# Side-chain replacements in a minibinder against maltose O-acetyltransferase

Target, maltose O-acetyltransferase from Eubacteriales: MVHFDAKIGNNCRILPNVMIGSKFANGIPDAEPPVIGDNIFIGTSAVVIGRIHIGNNVIIGANSVVTRDVPENSIAVGSPAKIWKRKDI

Starting minibinder of 69 residues: MEIKFKGKNKMIVHLSDKENLERAMREGIERAKRIAEENDMLYISEEPSPNDPYILEVLWRKKEELEPQ

Co-folded model of the target and the binder:
Amino acid sequence: MVHFDAKIGNNCRILPNVMIGSKFANGIPDAEPPVIGDNIFIGTSAVVIGRIHIGNNVIIGANSVVTRDVPENSIAVGSPAKIWKRKDI
Amino acid sequence: MEIKFKGKNKMIVHLSDKENLERAMREGIERAKRIAEENDMLYISEEPSPNDPYILEVLWRKKEELEPQ
């Protein structure tokens, strides 16, 4: 489920069963949805939750849970996600 | 089951269990993750090939090209 207020940039590929949305507190959203940049890949069943910023040229791995900002040119993998920055370019 | 490397950052996994696709995919993913660990690779994602559900495409990166944050 992708929150319809989520902001997603250009040239993005989002695989099936991805969840993008706000965090909930007692069933009520308590923050704005994620803001996601350009040239993004999001693997199957990844979860991107909260008032966070995902930079440009980011890869989010399958089944990964991203609840913190991800800087540009990075890969986020795991539950909870660990962030790996690409060397050069 | 046969596994081949394709290009810079993909594994191609040929699933062999024609009787149970979900089990075949699970076993293929586990094998691909083990290969990634053995080769110091970050396992990123997988998806079935658009032309054949018994071919699994796995995305990976060498950890030497990455810096943990």
């Amino acid at each position: 489920m992708v929150h319809f207020d989520a902001k997603i940039g250009n040239n993005c590929r989002i695989l099936p069963n991805v969840m993008i949305g706000s965090k909930f507190a007692n069933g009520i959203p308590d923050a704005e949805p994620p803001v996601i940049g350009d040239n993004i890949f999001i693997g199957t069943s990844a979860v991107v939750i909260g008032r966070i910023h995902i930079g440009n040229n980011v890869i989010i791995g399958a089944n990964s849970v991203v609840t913190r900002d991800v800087p540009e040119n990075s890969i986020a993998v795991g539950s909870p996600a660990k962030i790996w920055k690409r060397k050069d370019i | 089951m046969e596994i081949k490397f394709k290009g810079k950052n993909k594994m191609i996994v040929h699933l062999s269990d024609k009787e149970n696709l979900e089990r075949a995919m699970r076993e293929g993913i586990e094998r691909a993750k083990r290969i990634a660990e053995e080769n110091d690779m970050l396992y990123i994602s997988e998806e079935p090939s658009p032309n054949d559900p018994y071919i699994l495409e796995v995305l990976w990166r060498k950890k030497e090209e990455l810096e943990p944050q």

The site combined nonpolar target residues (Leu15, Phe41, Ile75, Val77 and Trp84) with basic ones (Arg13, Lys85, Arg86 and Lys87). The binder met this surface with its third and fourth strands, while its fifth strand and flanking loops hydrogen-bonded to the target backbone from Ile83 to Lys87. All structures and outcomes described here were computed, and none was measured.

Each round modified the working design, the best sequence up to that point, and replacements were carried forward only if the variant outranked it.

## Round 1: L42I+Q69M

The predicted consequence of L42I+Q69M was weakened binding. Binder Ile42 lay against target Val77 and Trp84 as leucine had. Binder Met69 kept the glutamine's contacts and added target Pro71, while binder Ile44 reached target Ile59. These gains did not explain the decline.

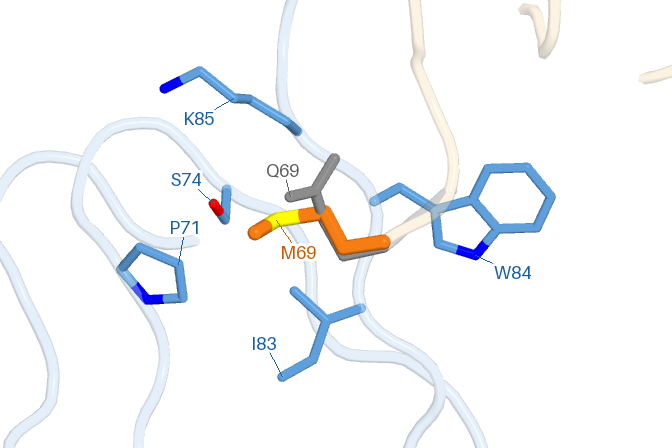
Q69M near target Pro71, Ile83 and Lys85, with the old side chain gray, the new one orange and target residues blue. Dashes in these pictures mark polar contacts in a single prediction; some don't hold up in repeat predictions, and the text doesn't count them.

## Round 2: E46Q+R61F

For the E46Q+R61F variant, the computed strength of binding grew, and both replacements were kept. On the fourth strand, binder Arg61 had touched target Ile75 but placed its positive charge near target Arg86. Phenylalanine packed against both and against target Ile59, plausibly exchanging repulsion for nonpolar contact. Binder position 46 only grazed the target before and after, although its contribution was not isolated.

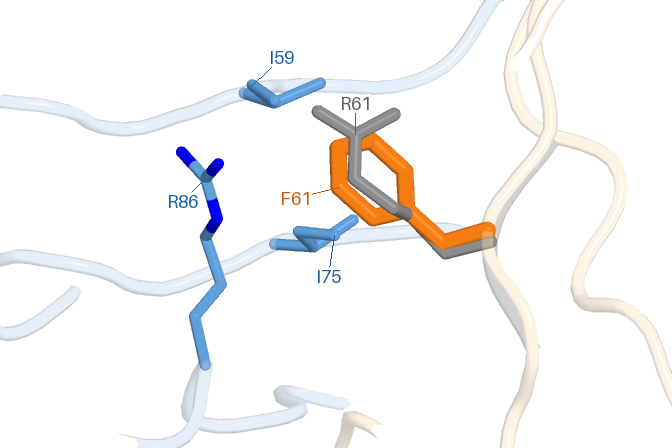
R61F beside target Ile59, Ile75 and Arg86.

## Round 3: L59F+E65F

When the binder took on L59F+E65F, the predicted result was a loss of binding. Binder Phe59 retained the leucine's contact with target Phe41 and added target Ile59. In the loop, binder Phe65 preserved the backbone hydrogen bond to target Lys87. The contacts showed no clear defect, though removing a glutamate beside a basic stretch may have cost some attraction.

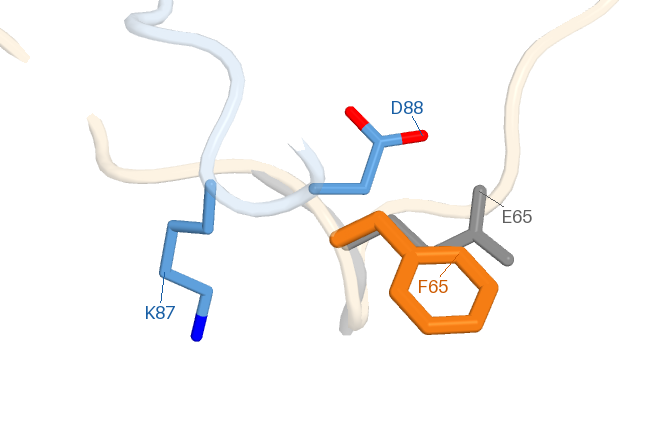
E65F beside target Lys87 and Asp88.

## Round 4: E47P+E67D

Following E47P+E67D, the modelled complex was much less stable. On the third strand, binder Pro47 still touched target Leu15 but lacked the glutamate's salt bridge to target Arg13. Binder Asp67 gained a salt bridge to target Lys87, which apparently did not compensate. Proline also lacks an amide hydrogen and often distorts strands, and binder Ile44 lost contact with target Ile75.

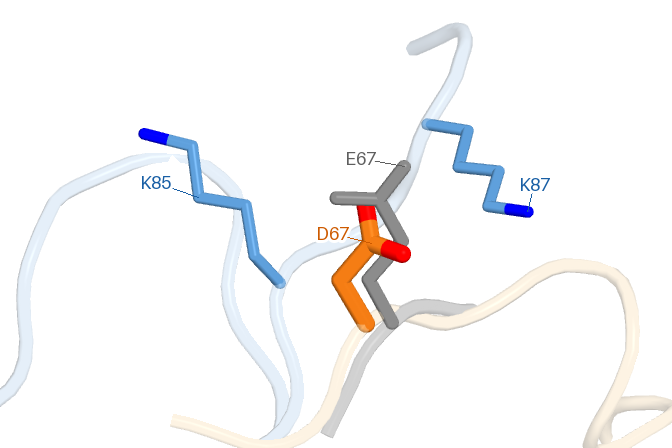
E67D beside target Lys85 and Lys87.

## Round 5: L42E+Q69F

The expected consequence of L42E+Q69F was greatly weakened binding. Binder Glu42 only brushed target Val77 and Trp84, which leucine had covered, and binder Lys63 also lost that tryptophan. Binder Phe69 kept the existing contacts and added target Pro71. A charge placed against a nonpolar patch seemed the likelier cause.

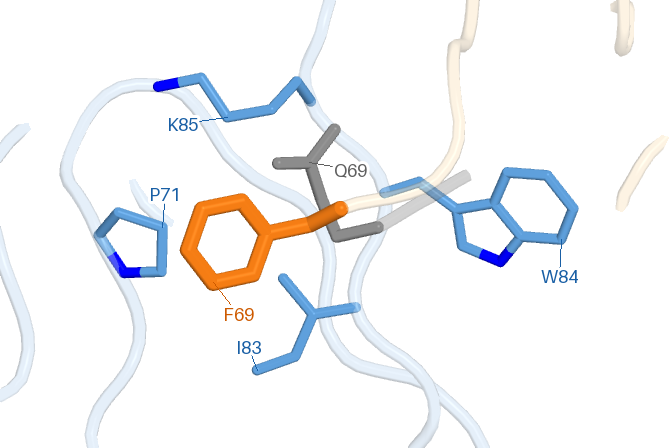
Q69F near target Pro71, Ile83, Trp84 and Lys85.

## Round 6: E65D+L66Q

For the E65D+L66Q variant, predicted binding strength shrank sharply. Binder Asp65 lost the backbone hydrogen bond to target Lys87. Binder Gln66 bonded to that lysine's backbone and still touched target Ile75 and Trp84, but neither it nor binder Phe61 now packed against target Arg86. A polar amide in place of leucine may have unsettled this segment, as may the shorter acid beside it.

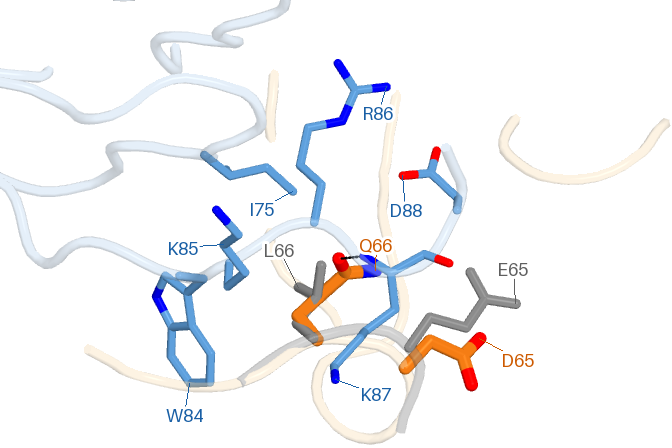
E65D+L66Q near target Ile75, Trp84, Arg86 and Lys87.

## Round 7: L42F+Y43Q

Introducing L42F+Y43Q resulted in a large predicted loss of binding. Binder Leu42 had rested on target Val77 and Trp84, with binder Tyr43 scarcely reaching the valine. The variant could not be placed reliably, so crowding by phenylalanine and loss of support from the tyrosine both remained conjectures.

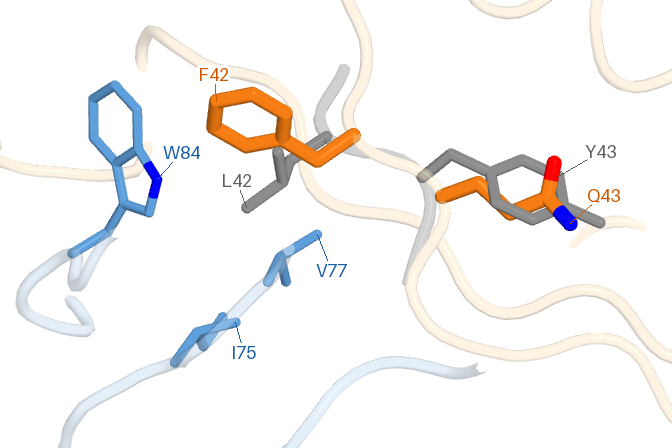
L42F+Y43Q with target Ile75, Val77 and Trp84.

## Round 8: N9H+K63Y

Following N9H+K63Y, the complex was predicted to be more stable, and both replacements entered the working design. Binder Tyr63 lay on target Trp84 from its loop, as lysine had, perhaps offering the indole a better-matched aromatic surface while removing a positive charge near a basic region. Binder Ile44 gained target Val77, and binder Leu66 lost target Ile75. Binder position 9 made no persistent contact in either form, though an indirect effect was not excluded.

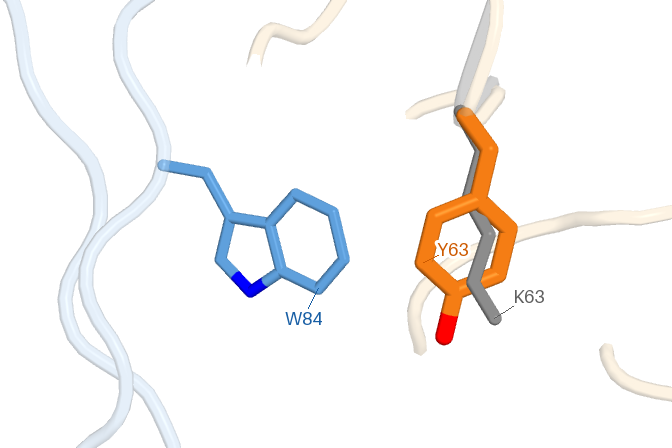
K63Y beside target Trp84.

## Round 9: E47P+F61Q

The computed consequence of E47P+F61Q was far weaker binding. Binder Pro47 again forfeited the salt bridge to target Arg13. Binder Gln61 retained target Ile75 but gave up the phenylalanine's packing on target Ile59 and Arg86. Charge pairing and nonpolar contact were lost together, so their costs could not be separated.

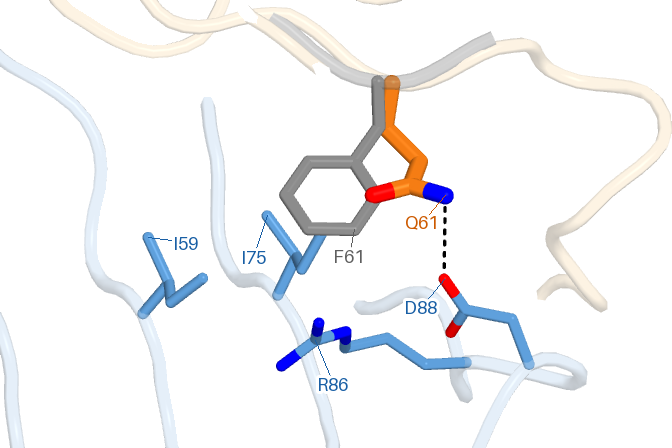
F61Q near target Ile59, Ile75 and Arg86.

## Round 10: L66D+E67Y

For the L66D+E67Y variant, expected binding strength fell steeply, and no dependable arrangement of the complex emerged. On the fifth strand, binder Leu66 had lain against target Trp84 and Arg86, while binder Glu67 paired with the backbone of target Lys85. Aspartate was probably a poor substitute for leucine against the indole, although the tyrosine may also have contributed.

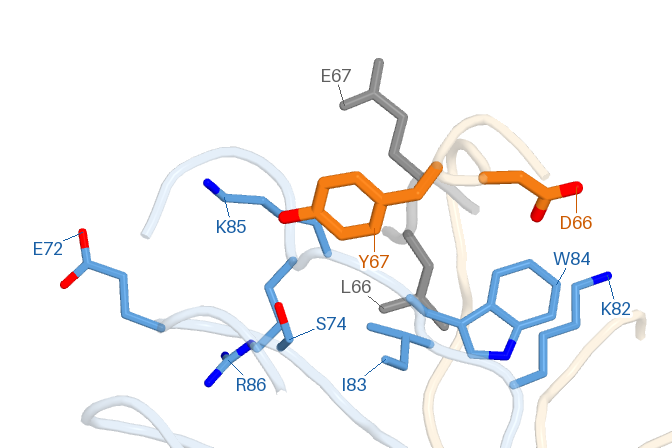
L66D+E67Y laid onto the earlier design's pose, near target Ile83, Trp84, Lys85 and Arg86.

## Round 11: F61R+Y63E

When the binder took on F61R+Y63E, the modelled result was a severe loss of binding. Restoring binder Arg61 removed the ring's packing and returned a positive charge to the vicinity of target Arg86, albeit with a salt bridge to target Asp88. Binder Glu63 no longer held target Trp84. The result was consistent with a preference for aromatic residues at these positions.

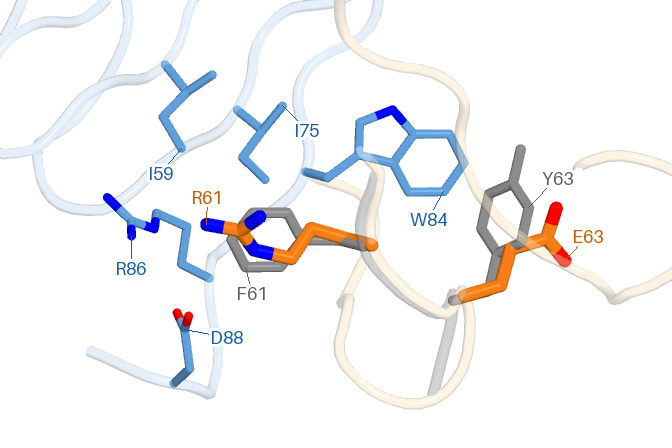
F61R+Y63E near target Ile75, Trp84, Arg86 and Asp88.

## Round 12: L42M+F61M

Following L42M+F61M, the computed complex was less stable. Binder Met42 kept target Val77 and Trp84, whereas binder Met61 touched target Ile75 and Asp88 but lost Ile59 and Arg86. Binder Ile44 also parted from target Ile75 and Val77. Hydrophobicity alone seemed insufficient, perhaps because flexible methionines reproduced the earlier shapes poorly.

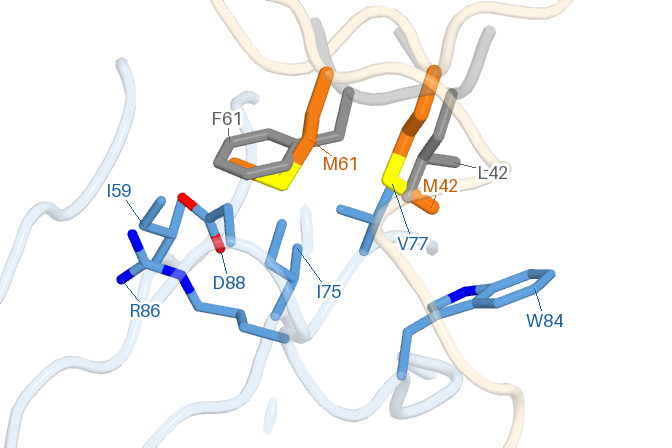
L42M+F61M near target Ile59, Ile75, Val77 and Trp84.

## Round 13: L59V+P68T

The predicted consequence of L59V+P68T was much weaker binding. Binder Val59, shorter than leucine, no longer reached target Phe41. Binder Thr68 only skimmed target Trp84, against which proline had rested, and binder Gln69 lost that tryptophan too. Reduced coverage of either aromatic side chain could have accounted for the decline.

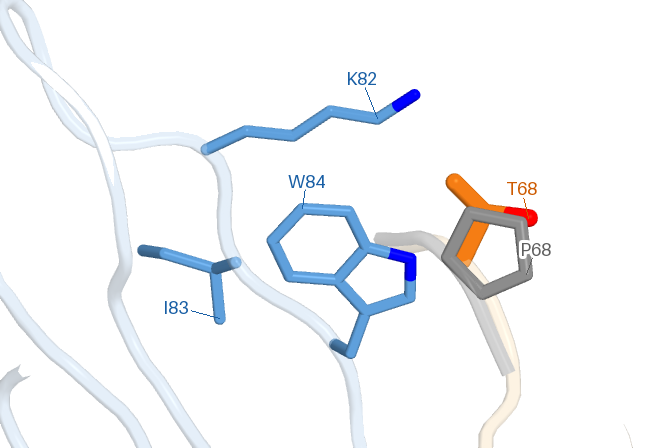
P68T near target Lys82, Ile83 and Trp84.

## Round 14: L59I+E67L

For the L59I+E67L variant, modelled binding strength dropped greatly. Binder Ile59 still met target Phe41, and binder Leu67 kept its contacts with target Lys85 and Lys87. Among shifts elsewhere, binder Phe61 exchanged target Arg86 for Asp88. The contacts did not readily explain so large a drop, though altered branching or the loss of an acid near the lysines may have mattered.

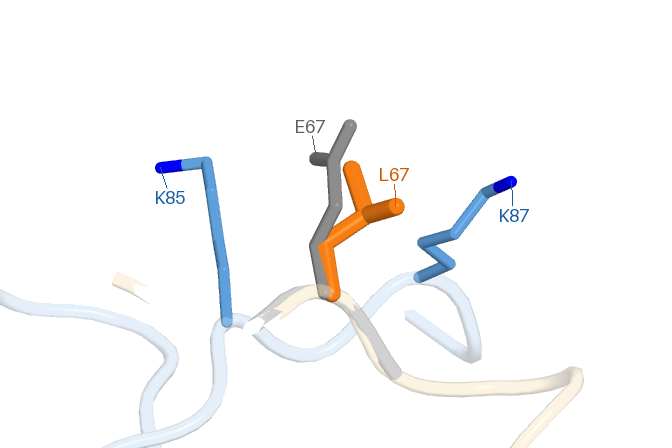
E67L beside target Lys85 and Lys87.

## Round 15: L42W+Y63I

Introducing L42W+Y63I led to a large loss of predicted binding and left the binder's placement uncertain. Binder Leu42 and Tyr63 had both contacted target Trp84. As in round 7, a large aromatic residue at binder position 42 may not have fitted, but the simultaneous removal of the tyrosine prevented a firm attribution.

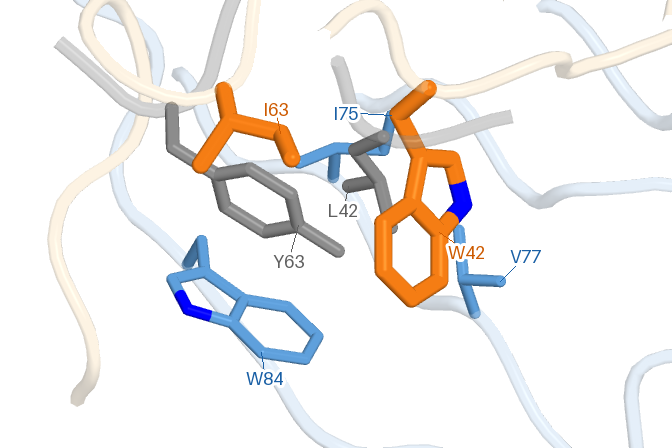
L42W+Y63I with target Ile75, Val77 and Trp84.

## Round 16: S45N+L66R

Following S45N+L66R, the complex was expected to be far less stable, and its geometry was unresolved. Binder Ser45 had sat against target Phe41, where asparagine might have been too large. Binder Arg66 would have put a positive charge where leucine had touched target Trp84 and Arg86, suggesting repulsion as another cause.

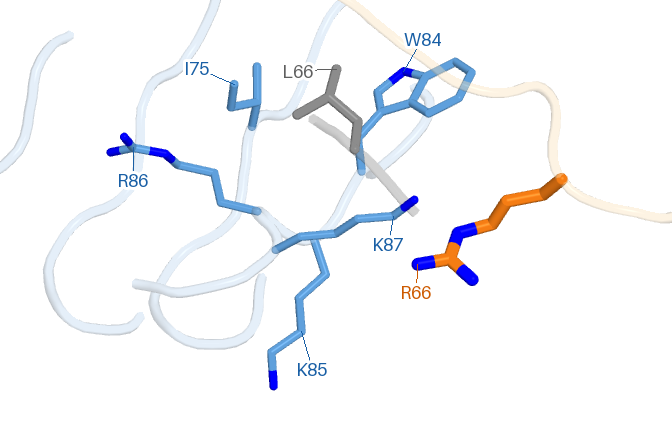
L66R laid onto the earlier design's pose, near target Ile75, Trp84 and Arg86.

## Round 17: E47Q+L66F

The computed consequence of E47Q+L66F was severely weakened binding, with no trustworthy model of the new contacts. Neutral Gln47 in the binder could not have formed the glutamate's salt bridge to target Arg13. Binder Phe66, although nonpolar, may have been too bulky for the leucine's place beside target Trp84 and Arg86.

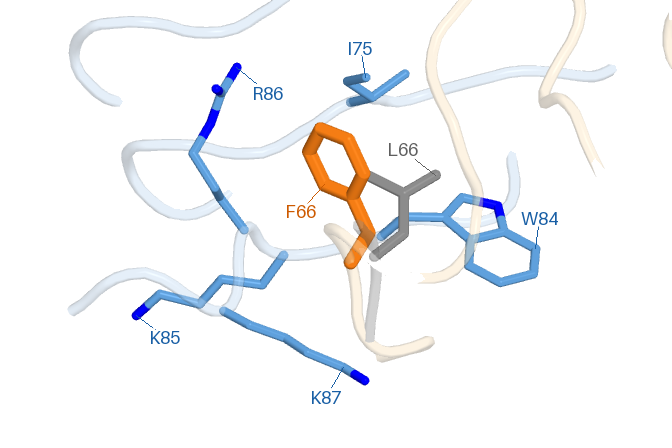
L66F with target Ile75, Trp84 and Arg86.

## Round 18: E47D+E64D

For the E47D+E64D variant, predicted binding strength shrank. Binder Asp47 retained the salt bridge to target Arg13 and the contact with target Leu15, and binder Asp64 kept its backbone hydrogen bond to target Lys87. The unchanged contacts offered no explanation, although shorter acids may have had less favorable geometry.

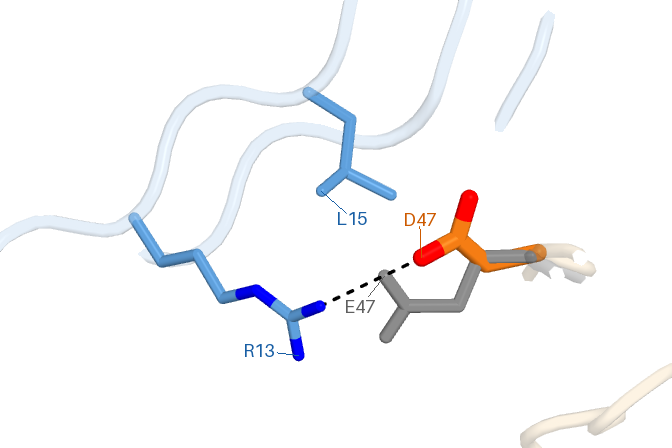
E47D beside target Arg13 and Leu15.

## Round 19: K4R+I44V

When the binder took on K4R+I44V, the predicted result was an improvement in binding, and both replacements were retained. Binder Val44, like isoleucine, hydrogen-bonded to the backbone of target Ala62 and lay against target Ile75 and Val77. Binder position 4, on the first strand, had no lasting target contact before or after. The smaller valine may have fitted more comfortably, but the contacts did not reveal the source of the gain.

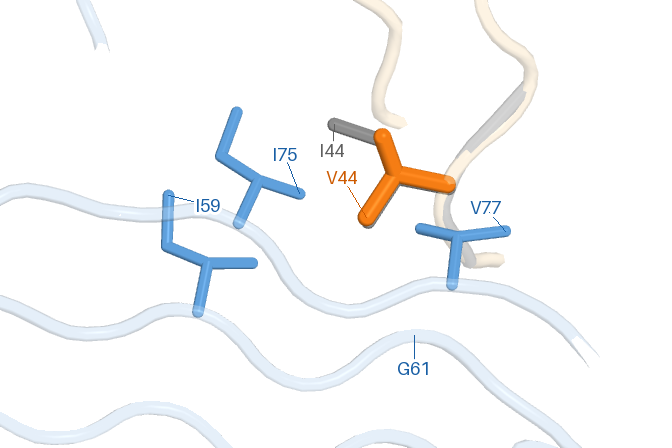
I44V near target Ile59, Gly61, Ile75 and Val77.

## The resulting design and the preferences of the site

The best design, from round 19, carried K4R+N9H+I44V+E46Q+R61F+K63Y. It was predicted to bind far better than the starting sequence, and its interface was modelled with confidence.

Final sequence: MEIRFKGKHKMIVHLSDKENLERAMREGIERAKRIAEENDMLYVSQEPSPNDPYILEVLWFKYEELEPQ

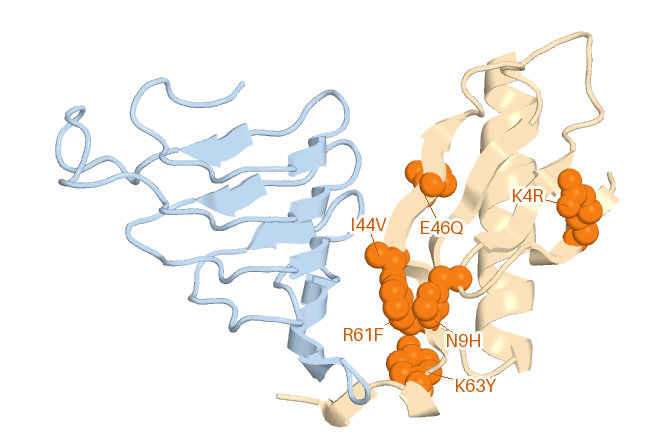
The whole final complex, with the target pale blue, the binder pale orange and side chains that differ from the start as orange spheres.

The predictions favored a binder that paired with the target backbone and covered the adjoining nonpolar surface. Binder positions 44, 65, 67 and 69 supplied backbone hydrogen bonds to target Ala62, Lys87, Lys85 and Ile83, respectively. Around target Trp84, the preferred binder residues were leucines at 42 and 66, tyrosine at 63 and proline at 68. Target Ile75 was best served by a compact branched residue at binder position 44 and phenylalanine at 61, and target Phe41 by binder Ser45 and Leu59. Glutamate at binder position 47 provided the preferred partner for target Arg13.

Because replacements came in pairs, these individual preferences remained inferences. With that qualification, the predictions argued against positive charge near target Arg86, against polar or bulky aromatic substitutes for binder Leu42 and Leu66, and against changing the size or branching of binder Leu59. They also favored keeping the glutamates at binder positions 47, 64, 65 and 67, near the target's basic residues, over shortening or neutralizing them.